# Redesigning a Minibinder Surface Against NrdH-Redoxin

The target is NrdH-redoxin from Bacillales, in a sequence that may be one domain of the protein, and the binder is a 68-residue minibinder.

Target sequence: MHKIILYTQPDCPPCEYSKLFLQEHGFDFEIKDIQKDPIAKKELIKKYQSFSTPTFIIDDSVIYGFDLEKITTALNIEV

Starting binder, the first reference: SEKERALKEQLQRIKNMHFIPEDDDPEIYERSLERKEELVEEMVRLGKDKEINLNQVYKKAVEEVKNQ

A model of the two together, with the target as the first chain:
Amino acid sequence: MHKIILYTQPDCPPCEYSKLFLQEHGFDFEIKDIQKDPIAKKELIKKYQSFSTPTFIIDDSVIYGFDLEKITTALNIEV
Amino acid sequence: SEKERALKEQLQRIKNMHFIPEDDDPEIYERSLERKEELVEEMVRLGKDKEINLNQVYKKAVEEVKNQ
């Protein structure tokens, strides 16, 4: 079982693709919306050095953008 | 060409991301997005497309625009 956190923001089409992808493959994940949650925004920028969404935290991996190759590798799945 | 293909790949990576403005100034944000693309194009021209970290390129673009 993977620990998955997805950082998102409104009006972000790749964020919507990311939610659908994780849902379709049956993964549980936590969503952190950086517009609604200033603490999450600070975490994203300061802890993960990310200035973009989506950003995936999958176990110990940080993945910037909807990068299918890195996402499927971190999830240990084939698509 | 090889460089045209590399640029298309970087532009597709950009479409899979949505960058975050650090300030509430939409003019700085728009100029930073534009400058980021210029920096990406330059790195591709120099054969450095495999070294591109889009978050760091965006951060550099923001710094450059703020210093104008």

The changes in binding described here were all predicted, not measured, and the structures are computed models too.

## 1. F19H

The first variant replaced the binder's Phe19, in a loop, with His, and was predicted to impair binding severely. In the reference, Phe19 packed against the target's Ser52. With His there, the model no longer placed the binder confidently on the target, so no new contacts could be read. His is smaller and more polar than Phe, and probably made a poorer nonpolar contact. The reference stayed as it was.

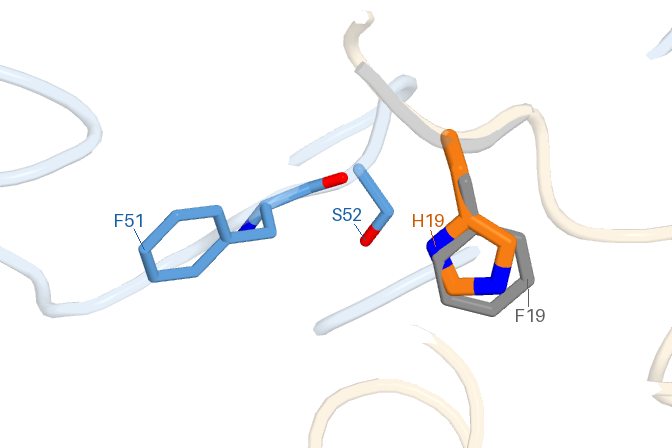
Close-up of F19H near the target's Phe51 and Ser52, with the old side chain in gray, the new one in orange and the target's residues in blue. These views use one predicted model apiece and draw its polar contacts as dashes; a bond that most other predictions lack is treated as absent in the text.

## 2. I20K

Next, Ile20, in the same binder loop, became Lys. This variant was expected to be a much weaker binder. Ile20 had lain against the target's Ile34, Phe51 and Ser52, and its backbone had hydrogen-bonded with the backbone of Phe51. All of that went as the binder moved to a different pose, in which the backbone of Lys20 hydrogen-bonded to the target's Lys41. Nearby, binder residue Asn16 lost its backbone pairing with the target's Phe66, while Lys15 gained one. A likely reason is that a charged side chain suited the nonpolar surroundings of Ile34 and Phe51 badly. Ile20 was kept.

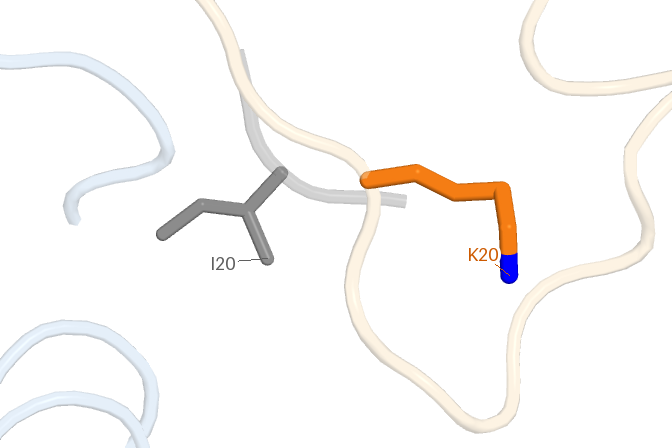
Close-up of I20K, with the old binder laid onto the new pose and no target residue close enough to be drawn.

## 3. Y58L

Here Tyr58, on the binder's third helix, was changed to Leu, and the change was predicted to diminish binding sharply. Tyr58 had packed against the target's Phe51. The variant had no reliably modelled position on the target, so the fate of that contact is unknown. Leu is nonpolar but not aromatic, which suggests that greasiness alone could not replace Tyr beside Phe51. The reference was unchanged.

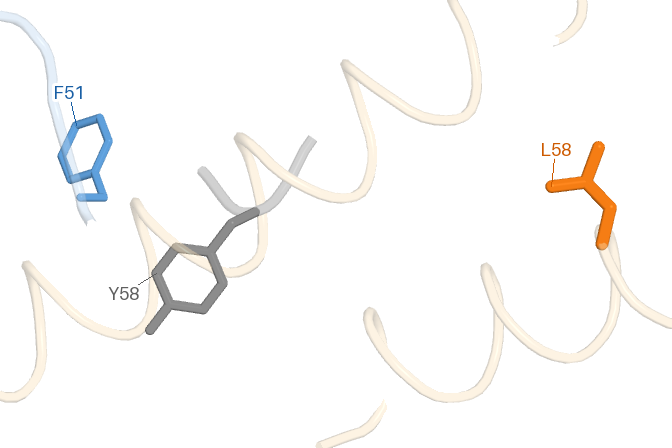
Close-up of Y58L beside the target's Phe51, with the variant laid onto the earlier design's pose.

## 4. K15I

Lys15, at the end of the binder's first helix, was replaced by Ile. Binding was predicted to be impaired, plainly but less severely than in the variants before it. Lys15 had only grazed the target's Pro14, and Ile15 did the same. The contacts therefore do not explain the loss. Lys15 stayed in the reference.

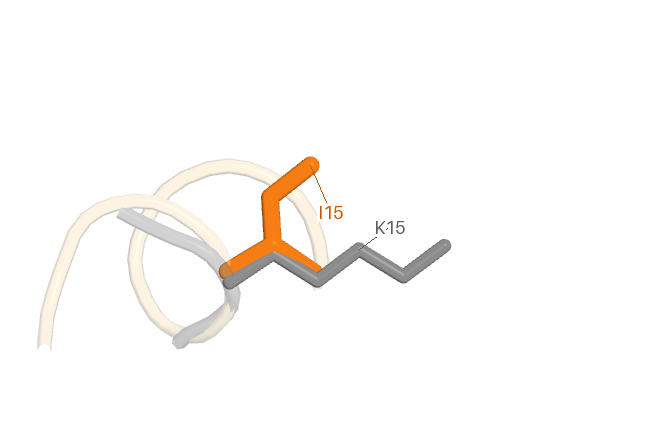
Close-up of K15I, with no target residue close enough to be drawn.

## 5. M17I/Y58S

This variant joined two changes, Met17 to Ile in the loop and Tyr58 to Ser on the third helix. It was expected to be a far weaker binder. In the reference, Met17 touched the target's Ser52 and Tyr64, while Tyr58 covered Phe51. Neither new residue could be placed with confidence. Ser is small and polar, so it probably offered Phe51 little to pack against, but the pair was tested together and the share due to M17I cannot be separated. Neither change was kept.

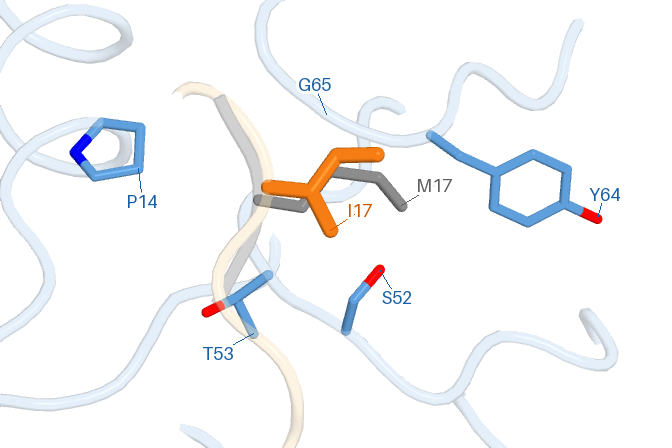
Close-up of M17I near the target's Pro14, Ser52, Thr53, Tyr64 and Gly65.

## 6. H18L/N55Y

His18, in the loop, became Leu, and Asn55, on the third helix, became Tyr. Together they were predicted to impair binding by a large margin. The backbone of His18 had hydrogen-bonded to the target's Gln9 and with the backbone of Thr53, and the residue had also packed against Gln9 and Cys12. The side chain of Asn55 had hydrogen-bonded to Ser52 and to the backbone of Phe51 and Ser52. No trustworthy pose emerged for the variant. Tyr is much bulkier than Asn and may not have fitted in its place, though the blame cannot be divided between the two changes. The reference kept His18 and Asn55.

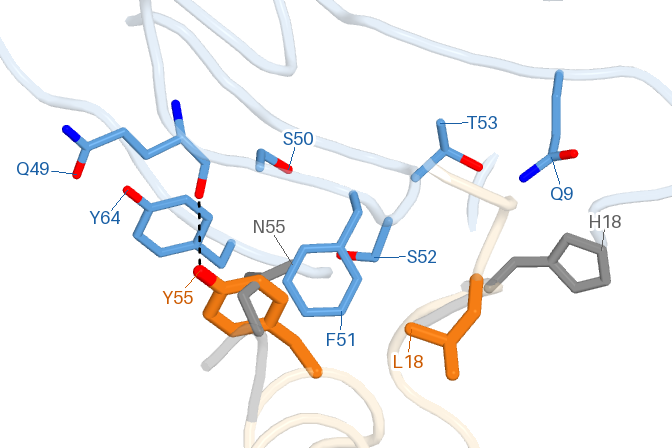
Close-up of H18L/N55Y near the target's Gln9, Gln49, Ser50, Phe51, Ser52, Thr53 and Tyr64.

## 7. Y58N

Position 58 was varied again, this time alone, from Tyr to Asn. The variant was expected to be a much weaker binder. The residue at stake was again the target's Phe51, against which Tyr58 had packed, and again the model gave no dependable placement. Asn is polar and lacks an aromatic ring, so it was probably a poor partner for Phe51. Tyr58 remained.

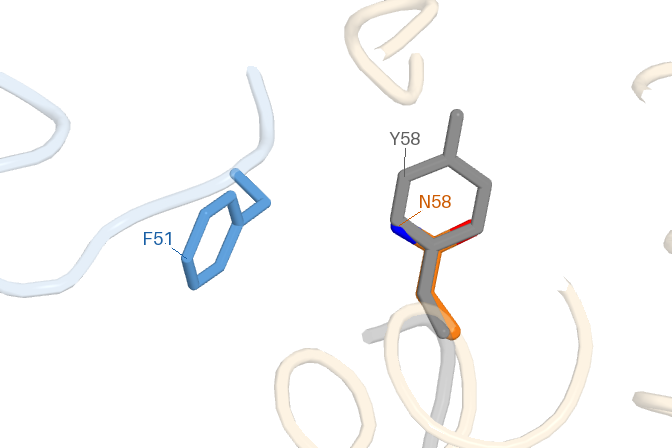
Close-up of Y58N beside the target's Phe51.

## 8. H18N/N55E

Both His18 and Asn55 were changed once more, to Asn and Glu respectively, and the result was predicted to diminish binding greatly. The contacts at risk were those of His18 with the target's Gln9, Cys12 and Thr53, and those of Asn55 with Ser50, Phe51 and Ser52. The variant's pose was too uncertain to show which of them survived. Glu brings a negative charge where Asn was neutral, a possible cause, but the two changes were not tested apart. Both were dropped.

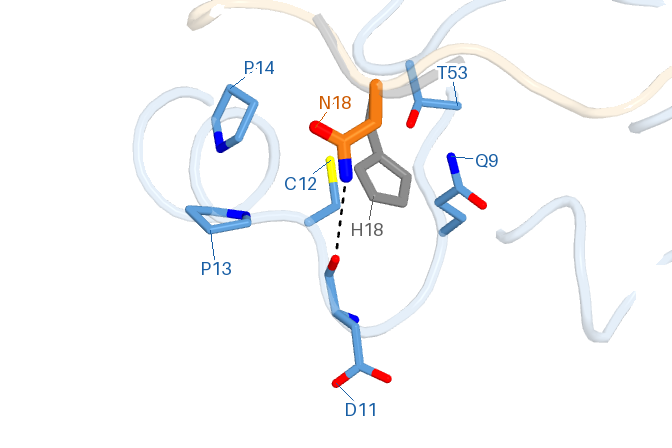
Close-up of H18N near the target's Gln9, Asp11, Cys12, Pro13, Pro14 and Thr53.

## 9. F19I

At position 19, Phe gave way to Ile, and binding was predicted to be severely impaired. Phe19 had packed against the target's Ser52; Ile19 had no confidently modelled contact. Ile is nonpolar but smaller than Phe and not aromatic. Taken with F19H, this suggests that the position needs a side chain both large and nonpolar. Phe19 was retained.

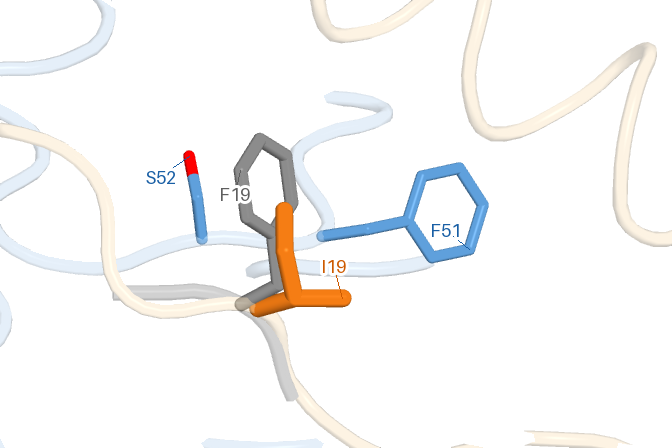
Close-up of F19I near the target's Phe51 and Ser52.

## 10. E37L/D49W

Glu37, on the binder's second helix, became Leu, and Asp49, in a loop, became Trp. The pair was predicted to improve binding. None of the four side chains, old or new, made a steady contact with the target, so the interface does not explain the gain. Both changes replaced an acidic residue with a nonpolar one, but which of them helped is unknown. The reference now carried E37L/D49W.

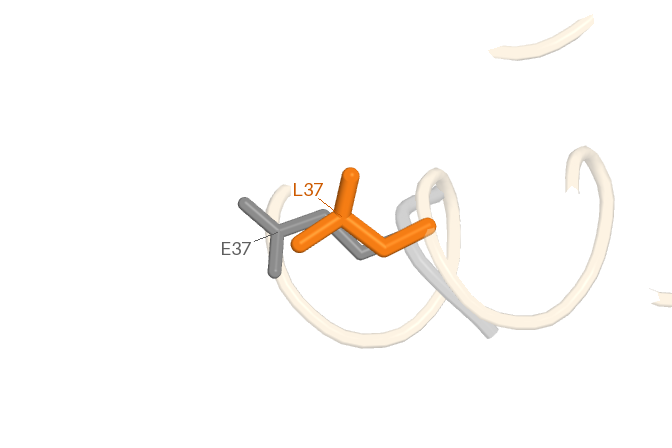
Close-up of E37L, with no target residue close enough to be drawn.

## 11. L33K

Leu33, on the second helix, was changed to Lys, and the variant was expected to be a far weaker binder. Neither residue touched the target steadily. Elsewhere, the side chain of Asn55 lost its hydrogen bond to the backbone of the target's Ser52. Perhaps a charged residue at position 33 disturbed the binder itself, with an indirect effect on the interface. Leu33 was kept.

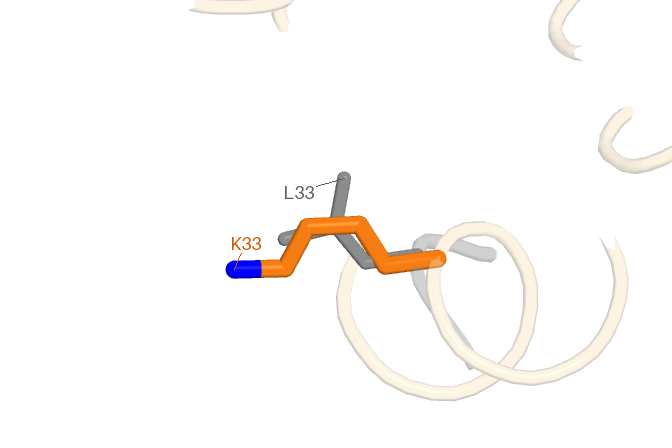
Close-up of L33K, with no target residue close enough to be drawn.

## 12. M17E

Met17 was replaced by Glu, which was predicted to impair binding severely. In the current reference, Met17 packed against the target's Ser52. Glu17 kept that contact, hydrogen-bonded to Ser52 and also reached Gly65. Meanwhile Asn55 came to touch Tyr64 but lost its hydrogen bond to the backbone of Ser52. The added contacts did not rescue the variant; the negative charge may have cost more than they returned. Met17 stayed.

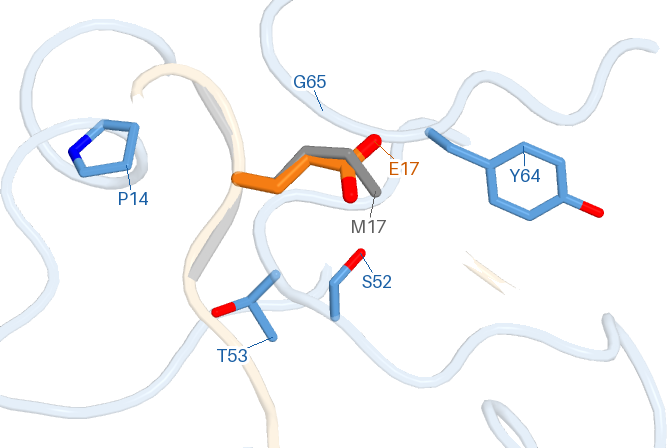
Close-up of M17E near the target's Pro14, Ser52, Thr53, Tyr64 and Gly65.

## 13. K36L

On the second helix, Lys36 became Leu, and the change was predicted to boost binding. Neither side chain made a steady contact with the target, so the benefit was not visible at the interface. It may have come from within the binder, where a nonpolar residue could be better suited than a charged one. K36L joined E37L/D49W in the reference.

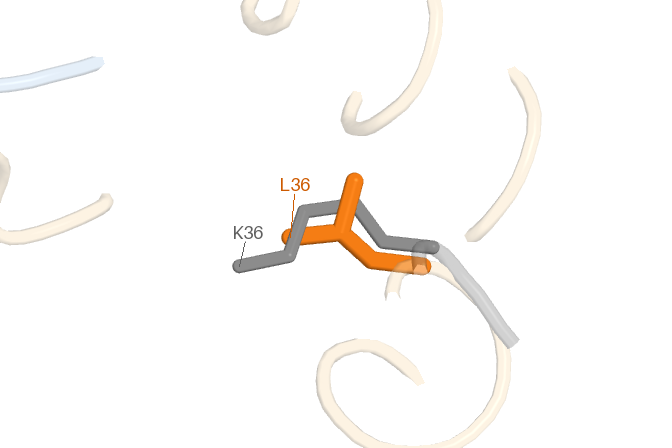
Close-up of K36L, with no target residue close enough to be drawn.

## 14. E22L

Glu22, in the loop after Ile20, was changed to Leu. The variant was expected to be a stronger binder. Glu22 had made no steady contact with the target, whereas Leu22 packed against Phe51. A nonpolar side chain is a natural partner for Phe, which probably accounts for the gain. The reference took up E22L.

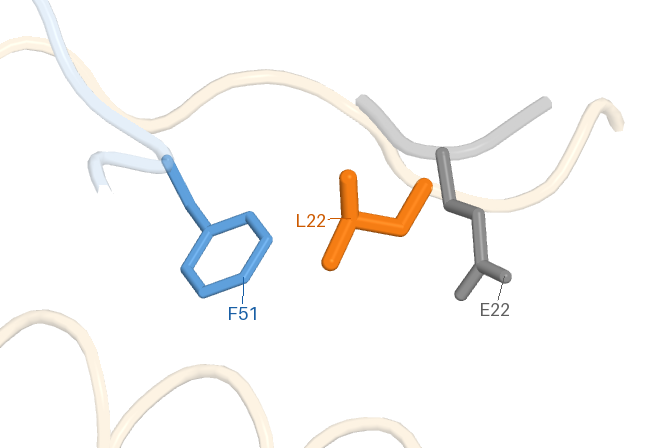
Close-up of E22L beside the target's Phe51.

## 15. L22I

The new Leu22 was then swapped for Ile, and binding was predicted to be impaired. Ile22 still packed against the target's Phe51, so the listed contact does not explain the drop. The two side chains are equally nonpolar and differ only in shape, which may have mattered here. Leu22 was kept.

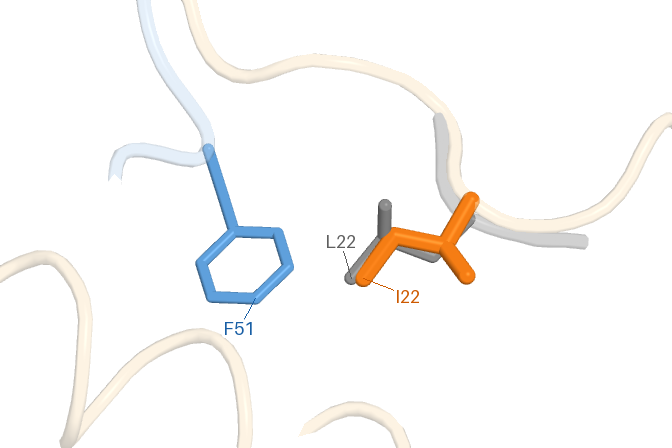
Close-up of L22I beside the target's Phe51.

## 16. K15Y/N55Y

Lys15 and Asn55 were both changed to Tyr, and the variant was expected to be a much weaker binder. Tyr15 only brushed the target's Pro14, as Lys15 had. Tyr55 still packed against Ser50 and Phe51, but every side-chain hydrogen bond that Asn55 had made to Phe51 and Ser52 was gone. That loss probably contributed, though the part played by K15Y is not known. The reference was left alone.

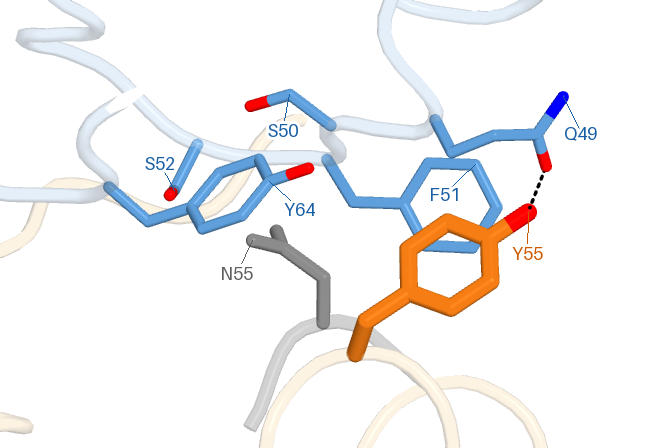
Close-up of N55Y near the target's Gln49, Ser50, Phe51, Ser52 and Tyr64.

## 17. Q10L

Gln10, on the first helix, became Leu, and predicted binding was essentially unchanged. Neither residue made a steady contact with the target, which is consistent with a neutral result. Gln10 was retained.

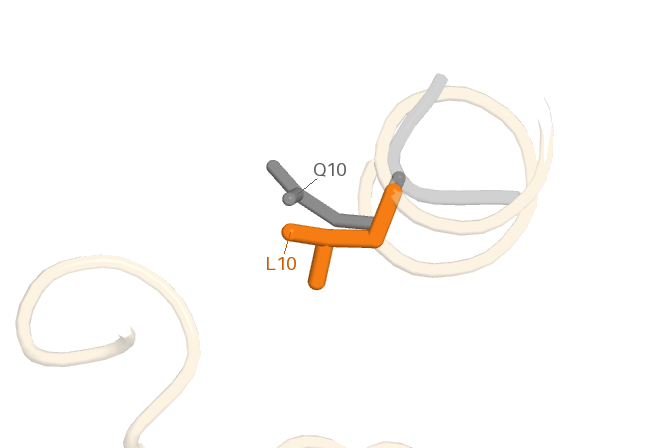
Close-up of Q10L, with no target residue close enough to be drawn.

## The final design

The best design was the reference reached with E22L, which carried E22L/K36L/E37L/D49W. It was expected to be a much stronger binder than the starting design.

Final binder: SEKERALKEQLQRIKNMHFIPLDDDPEIYERSLERLLELVEEMVRLGKWKEINLNQVYKKAVEEVKNQ

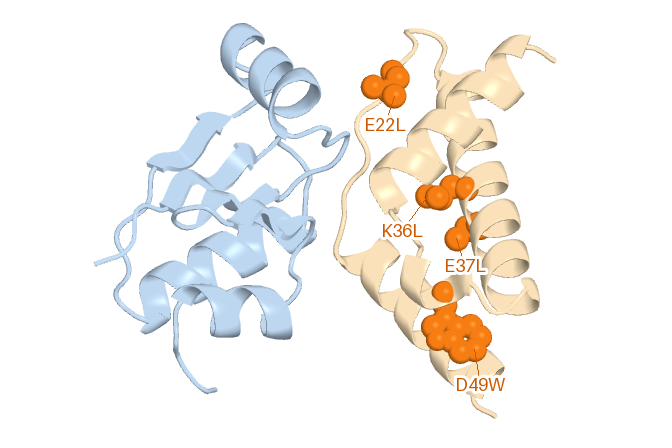
The whole final complex, with the target in pale blue, the binder in pale orange and the side chains that differ from the start as orange spheres.

## What this target wants from a binder

The predictions favor a mostly nonpolar binder surface around the target's Phe51 and Ser52. At position 58 they favor Tyr against Phe51: Leu and Asn each failed alone, and Ser failed alongside M17I. Position 19 calls for Phe, since neither His nor Ile sufficed. Position 20 favors Ile over a charged Lys, and position 22 favors Leu, ahead of both Glu and Ile.

Polar contacts matter as well. Asn55 is favored for its side-chain hydrogen bonds to Phe51 and Ser52, and no variant that replaced it did well, although each also carried another change. His18 should be kept for the same reason and with the same doubt. Met17 is preferred to Glu, while Ile there was never tested alone. Lys15 is preferred to Ile, for reasons the contacts do not show.

Away from the interface, the predictions favor Leu at positions 33 and 36, and the pair Leu37 and Trp49 without saying which matters. The main things to avoid are charge at positions 17, 20 and 33, and loss of the aromatic residues at 19 and 58. An added contact is no guarantee either: Glu17 gained a hydrogen bond and was still predicted to bind far more weakly.